Substitutions in a nanobody against a clostridial ubiquitin-like domain

The target, a ubiquitin-like domain-containing protein from Clostridia: METIIVELFVPATSSTFDFQLPSTGRVCDIVNEIIRILEATQQNLQFDKELPVLCDLEHGRSLNPAAFIAQTGIHDGSRLMLI

The starting nanobody, numbered sequentially along its chain: EVQLVESGGGLVQAGDSLRLSCTASGRTSSIGAAAWFRQAPGKEREFVSVINSADGKTDYADSVRGRFSISADSAKNTVYLQMNSLKPEDTAVYYCAVTYLYLVGLLGDEKSYHHWGQGTQVTVSS

The two are predicted to dock like this:
Amino acid sequence: METIIVELFVPATSSTFDFQLPSTGRVCDIVNEIIRILEATQQNLQFDKELPVLCDLEHGRSLNPAAFIAQTGIHDGSRLMLI
Amino acid sequence: EVQLVESGGGLVQAGDSLRLSCTASGRTSSIGAAAWFRQAPGKEREFVSVINSADGKTDYADSVRGRFSISADSAKNTVYLQMNSLKPEDTAVYYCAVTYLYLVGLLGDEKSYHHWGQGTQVTVSS
Repeated sequence: METIIVELFVPATSSTFDFQLPSTGRVCDIVNEIIRILEATQQNLQFDKELPVLCDLEHGRSLNPAAFIAQTGIHDGSRLMLI
Repeated sequence: EVQLVESGGGLVQAGDSLRLSCTASGRTSSIGAAAWFRQAPGKEREFVSVINSADGKTDYADSVRGRFSISADSAKNTVYLQMNSLKPEDTAVYYCAVTYLYLVGLLGDEKSYHHWGQGTQVTVSS
């Protein structure tokens, strides 16, 4: 099983986090799990109920929430942003 | 949704061994890590051991290092905890937990896990 470790910048925290992500599944599901972890582990962090956008900083584009992660071009070492 | 069932608990004497099993069903692909936690009566749940699914690396709480061993059988969707040289202070309910993704460095934190089994009791008598 291959893992993907990414650098995730979260402007709401002014911080960058290293996340291990699954290589399968949909972007929207991955974002929801990221939000749950960040809200549980980071003080005073709360996202609105609207799904934040996951952006690929290397290619300057947002990821389609309905796409499968395997089809997005995200790889080990990708730089992402969650807004 | 993944469902986790622990088994293998029981009553044993100090010095004995037990092997716990945690079998996953449902959404089992792409599990990133599996861990064991335990909760003794009147205490907070504490980390016991973790296995990283990608590279097979393991880690242990200091209190069990050298006595417990975590392993996985991916063909059976099962994670094991081999507990040797059991002591009365190992008495607890043991919980299996999994996560599909995690913050690097926080696999020992129970907040990294969103999916938990119901637990299996281990009682070690003197």

Every structure here, and every gain, loss or tie in binding, is computed rather than measured.

The first step, H to A at position 114 in CDR3, is predicted to weaken binding greatly. The binder's H114 rests against R36 on a target helix, and with alanine no reliable pose emerges. A methyl group is probably too small to replace that contact.

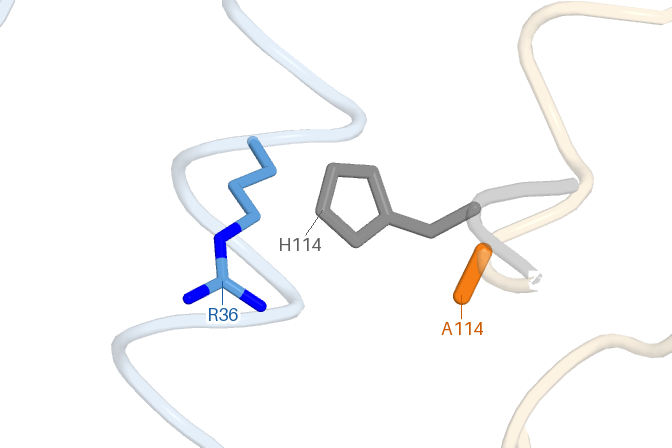
H to A at position 114, overlaid on the earlier pose by R36, with the old side chain gray, the new one orange and the target blue. Only one of the repeated predictions is pictured each time, with dashes for its possible hydrogen bonds; the text counts only contacts that most of the models share.

With S to D at position 30 in CDR1, computed binding goes up. Aspartate keeps serine's hydrogen bond to the target's loop residue T24 and also packs against it, perhaps thanks to its longer reach. This design becomes the incumbent, the best so far and the base for further substitutions.

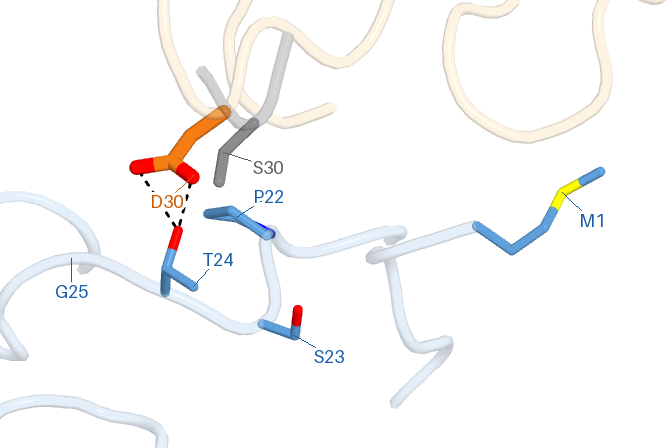
S to D at position 30, near target P22, S23 and T24.

Combining V to R at position 104 with H to D at position 114, both in CDR3, gives a poorer predicted binder. R104 keeps the backbone hydrogen bond to target D18 and adds a salt bridge to it, but loses valine's packing on target F19. D114 pairs with target R36 while approaching the like-charged E33. The pose shifts, and the binder loses its bond to T24 and L101's contacts with L21 and I30. The salt bridges apparently do not compensate, and the incumbent stays.

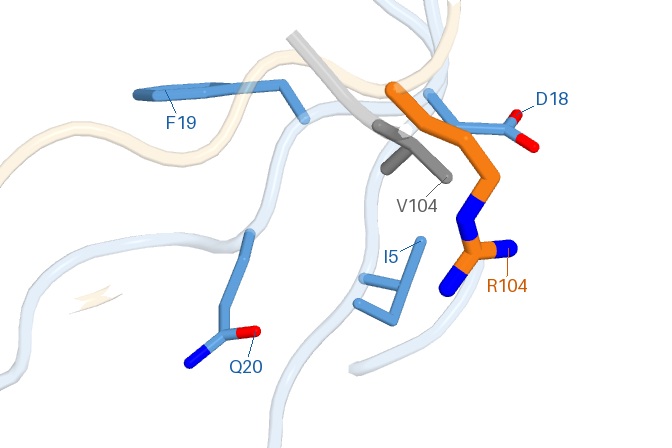
V to R at position 104, near target D18, F19 and Q20.

Y to I at position 102 in CDR3, together with H to D at position 114, is predicted to strengthen binding. Isoleucine gives up tyrosine's side-chain hydrogen bond to Q20 on the target strand but keeps the backbone bond and packing. D114 again forms a salt bridge with target R36, which now also bonds to the backbone of binder K111 and S112. This step alone cannot divide the credit, and both substitutions carry forward.

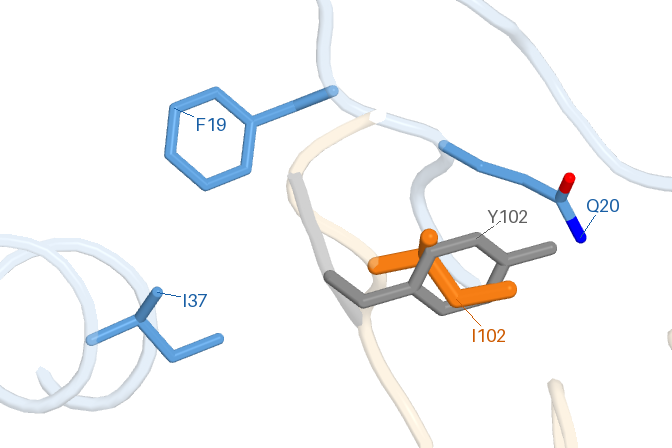
Y to I at position 102, near target F19, Q20 and I37.

Next come A to G at position 54 in CDR2 and L to V at position 101 in CDR3, and the variant is predicted to bind better. A54 packs on target T3, which glycine only grazes. Valine stays against target F19, L21 and E33 and trades P22 and I34 for I37, while binder D30 loses its bond to T24. The shorter side chain may sit better between strand and helix, though neither substitution is isolated. Both enter the incumbent.

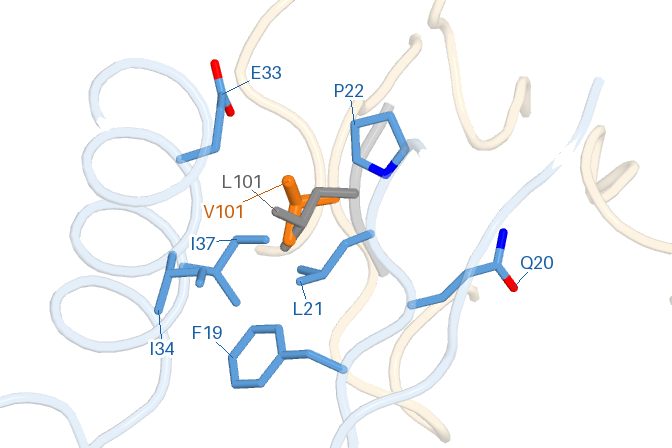
L to V at position 101, among target F19, L21, E33 and I37.

Reverting D to H at position 114 leaves computed binding about level. Histidine drops the salt bridge to target R36 and the close approach to E33, instead bonding to the R36 backbone and packing on R36 and I37. Binder H115 gains a bond to E33, while K111 and S112 lose theirs to R36. The tie suggests that isoleucine at 102 supplied the gain when it arrived with D114. The incumbent keeps aspartate.

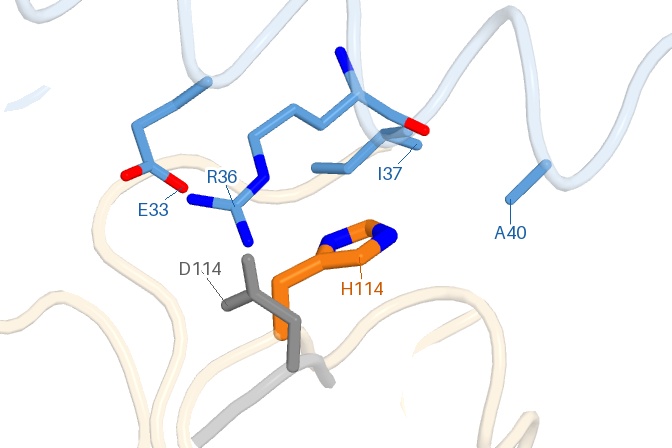
D to H at position 114, near target E33, R36 and I37.

I to N at position 102 with K to W at position 111 in CDR3 makes a far poorer predicted binder. In the incumbent, I102 lies along target Q20, and K111 packs on target A40. The variant has no dependable pose. Asparagine may suit strand pairing less well, or tryptophan may crowd the helix.

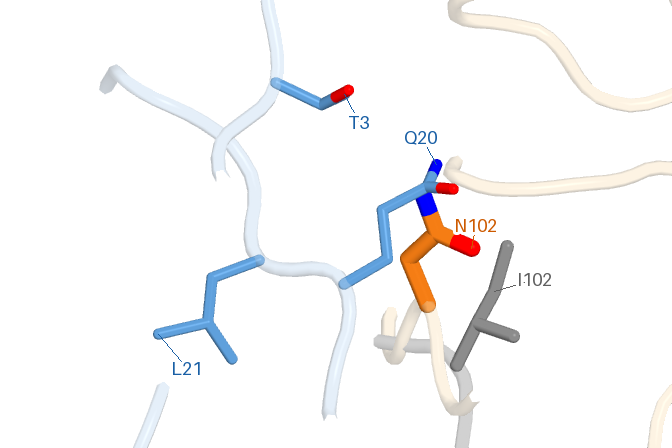
I to N at position 102, overlaid on the earlier pose near target T3, Q20 and L21.

Computed binding goes down with T to L at position 99 and Y to K at position 100, both in CDR3. T99 only brushes target R36 and I37, and leucine makes no lasting contact. Lysine, like tyrosine, skims target Q20 and P22, but no longer E33. Such faint contacts explain little, and the pair is dropped.

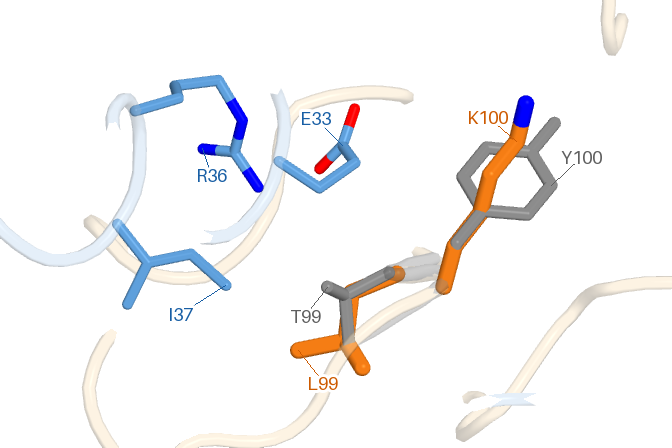
T to L at position 99 and Y to K at position 100, near target E33, R36 and I37.

S to P at position 112 in CDR3, paired with D to Y at position 114, is predicted to bind much worse. P112 retains the backbone bond to target R36, and Y114 packs on R36 without a salt bridge. Since histidine manages without that bridge, its loss seems an insufficient cause. Proline may strain the loop, or tyrosine may fit badly.

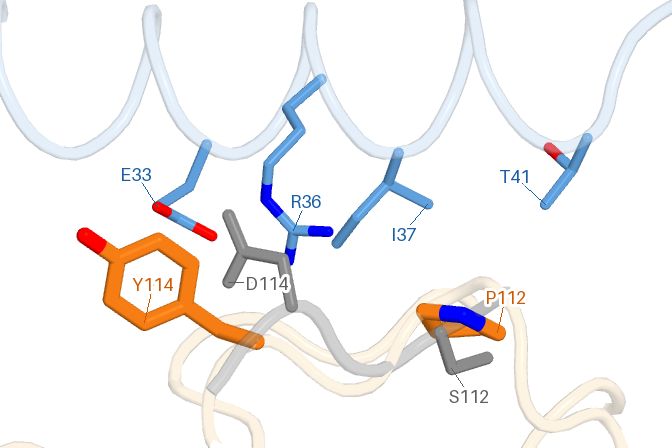
S to P at position 112 and D to Y at position 114, near target E33, R36 and I37.

The following step makes V to F at position 104 and Y to Q at position 113 in CDR3, and computed binding falls sharply. V104 packs on target D18 and F19, whereas Y113 hardly meets target R36. No trustworthy pose remains. Both larger residues tried at 104 appear in poorer designs, hinting at limited room, but neither is tested alone.

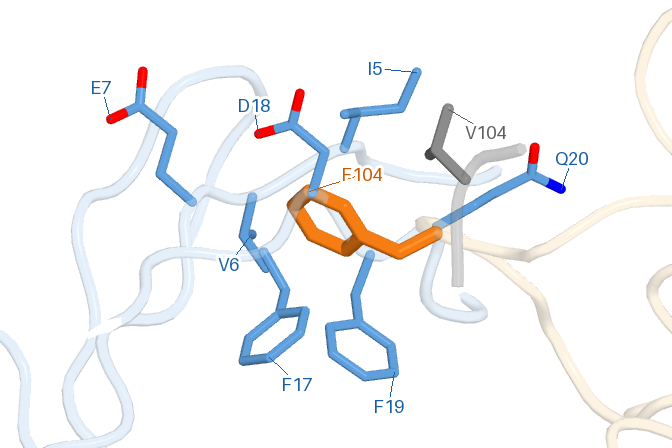
V to F at position 104, overlaid on the earlier pose near target F17, D18 and F19.

On its own, T to R at position 99 is predicted to weaken binding greatly. Arginine finds no stable target contact, and binder K111 and S112 lose their backbone bonds to target R36. Taken with the leucine variant, this suggests that a small residue here helps CDR3 hold its shape.

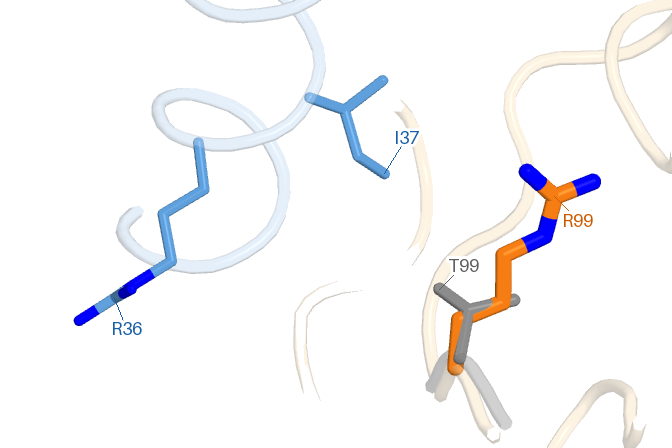
T to R at position 99, near target R36 and I37.

S to R at position 112 yields a much poorer predicted binder. The backbone bond to target R36 disappears, and arginine instead bonds to T3 and Q20 and packs on I5, over on the target's strands. Binder V101, L106 and K111 lose contacts with I37, T41 and R36, respectively. The new contacts seem to come at the expense of the helix.

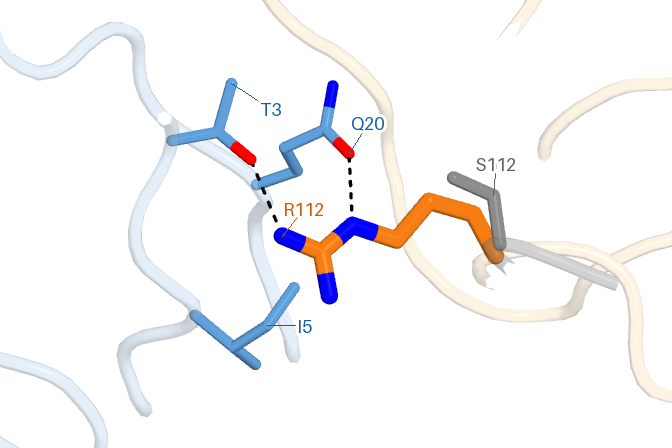
S to R at position 112, with the old binder overlaid on the new pose near target T3, I5 and Q20.

D to W at position 114 with H to Y at position 115 in CDR3 makes little difference to predicted binding. Tryptophan packs on target R36, and Y115 bonds to both R36 and E33, where histidine only grazes E33. Binder R27 gains a salt bridge to E33, but D114's bridge and the K111 and S112 backbone bonds are gone. Gains and losses appear to cancel, so the incumbent stands.

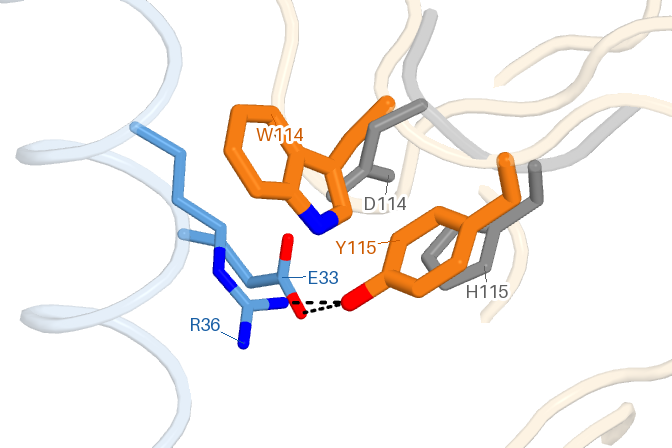
D to W at position 114 and H to Y at position 115, near target E33 and R36.

With S to D at position 112, computed binding drops steeply. Aspartate loses the bond to target R36 and makes no steady replacement, while binder L106 and K111 leave target T41 and A40. Every replacement tried here fares badly, whatever its charge, so serine probably supports the loop's conformation.

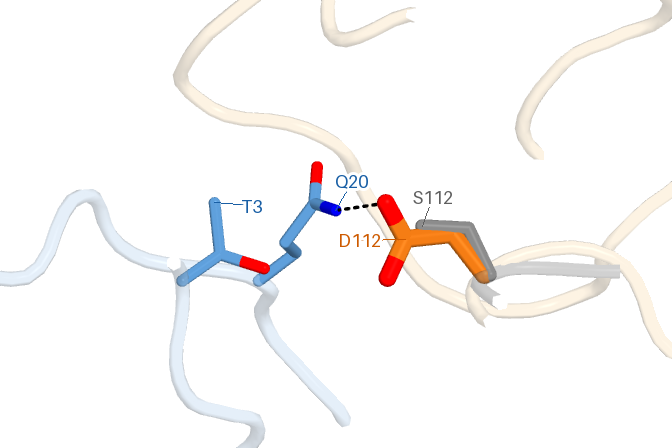
S to D at position 112, with the old binder overlaid on the new pose near target T3 and Q20.

E to P at position 110 in CDR3 leaves predicted binding essentially unchanged. Neither residue touches the target consistently, and the loop seems to tolerate proline here. The incumbent retains glutamate.

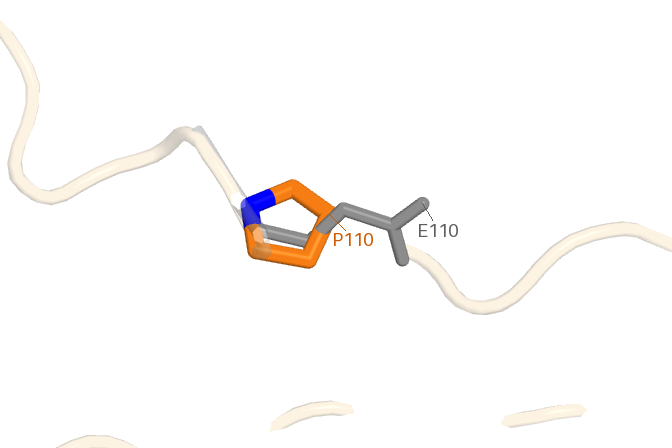
E to P at position 110, with no target residue close enough to draw.

D to T at position 30 plus V to I at position 101 is predicted to bind about as well as the incumbent. By now D30 only skims target T24, as does threonine. Isoleucine keeps valine's contacts and adds target P22 and I34. The broader packing brings no evident benefit, and neither substitution is kept.

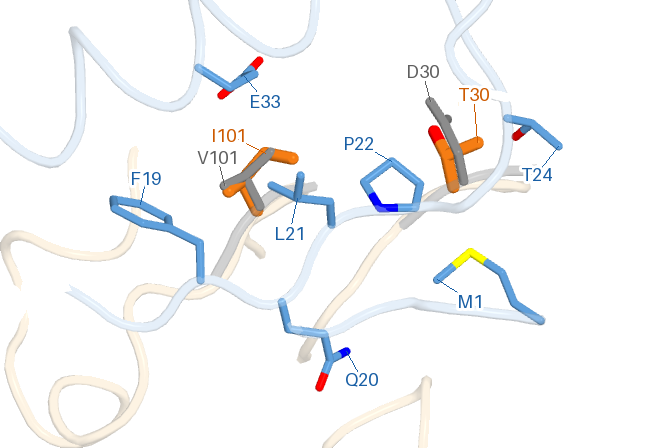
D to T at position 30 and V to I at position 101, near target F19, L21, P22, T24 and E33.

Y to K at position 100 with V to L at position 101 is predicted to weaken binding. Lysine only brushes target P22, while leucine gains target P22 and I34 but loses F19 and I37. Valine and isoleucine both hold those last two residues, which may favor beta branching. However, K100 also appears in an earlier poorer design and could be responsible.

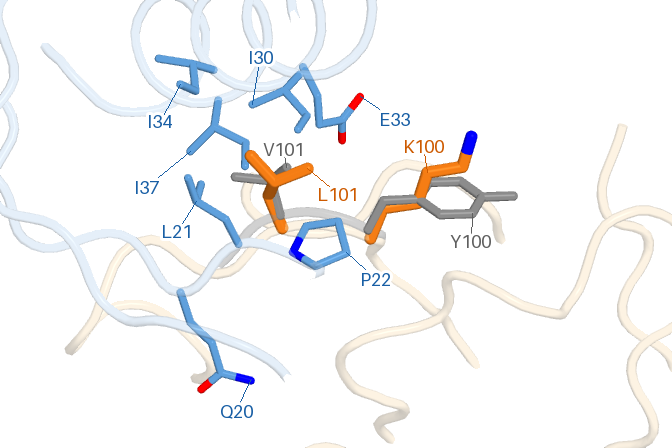
Y to K at position 100 and V to L at position 101, near target L21, P22, E33, I34 and I37.

G to R at position 32 in CDR1 with L to S at position 103 in CDR3 is predicted to bind far worse. G32 lightly touches target M1 and Q20, and L103 packs on target F17, F19 and I37. The variant settles into no credible pose. Serine likely leaves that hydrophobic patch uncovered, though arginine could also crowd the interface.

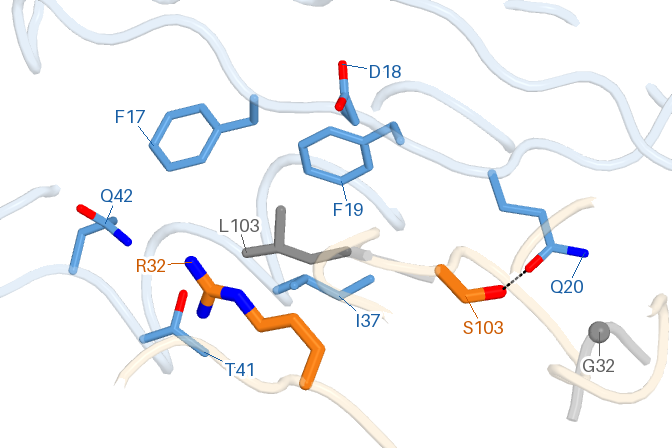
G to R at position 32 and L to S at position 103, near target F17, F19, Q20 and I37.

The best design overall is the standing incumbent, carrying D30, G54, V101, I102 and D114. It has a confidently modelled interface and is a far better predicted binder than the start.

Its sequence: EVQLVESGGGLVQAGDSLRLSCTASGRTSDIGAAAWFRQAPGKEREFVSVINSGDGKTDYADSVRGRFSISADSAKNTVYLQMNSLKPEDTAVYYCAVTYVILVGLLGDEKSYDHWGQGTQVTVSS

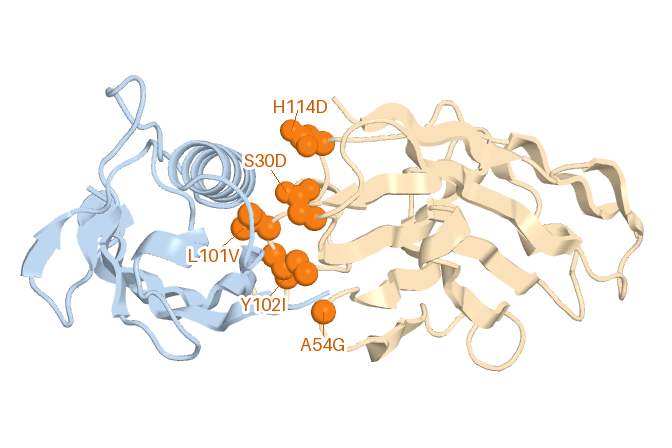
The final complex, with the target pale blue, the binder pale orange and side chains that differ from the start as orange spheres.

The predictions favor a CDR3 that pairs with the target's strand while covering the neighboring helix. Binder positions 102 and 104 make backbone bonds to target Q20 and D18, and compact, beta-branched isoleucine and valine suit them. Binder N52 adds a hydrogen bond to Q20. Valine or isoleucine at 101 and leucine at 103 cover the hydrophobic surface formed by target F17, F19, L21 and I37.

Along the helix, binder L106 and K111 rest on target T41 and A40, and position 114 appears to need more than alanine against target R36. Aspartate and histidine serve about equally, as does tryptophan when accompanied by Y115. The predictions favor keeping the small, polar T99 and S112. They argue against charge at either position and, less firmly because these substitutions come in pairs, against bulk at 104, lysine at 100 or a small polar residue at 103.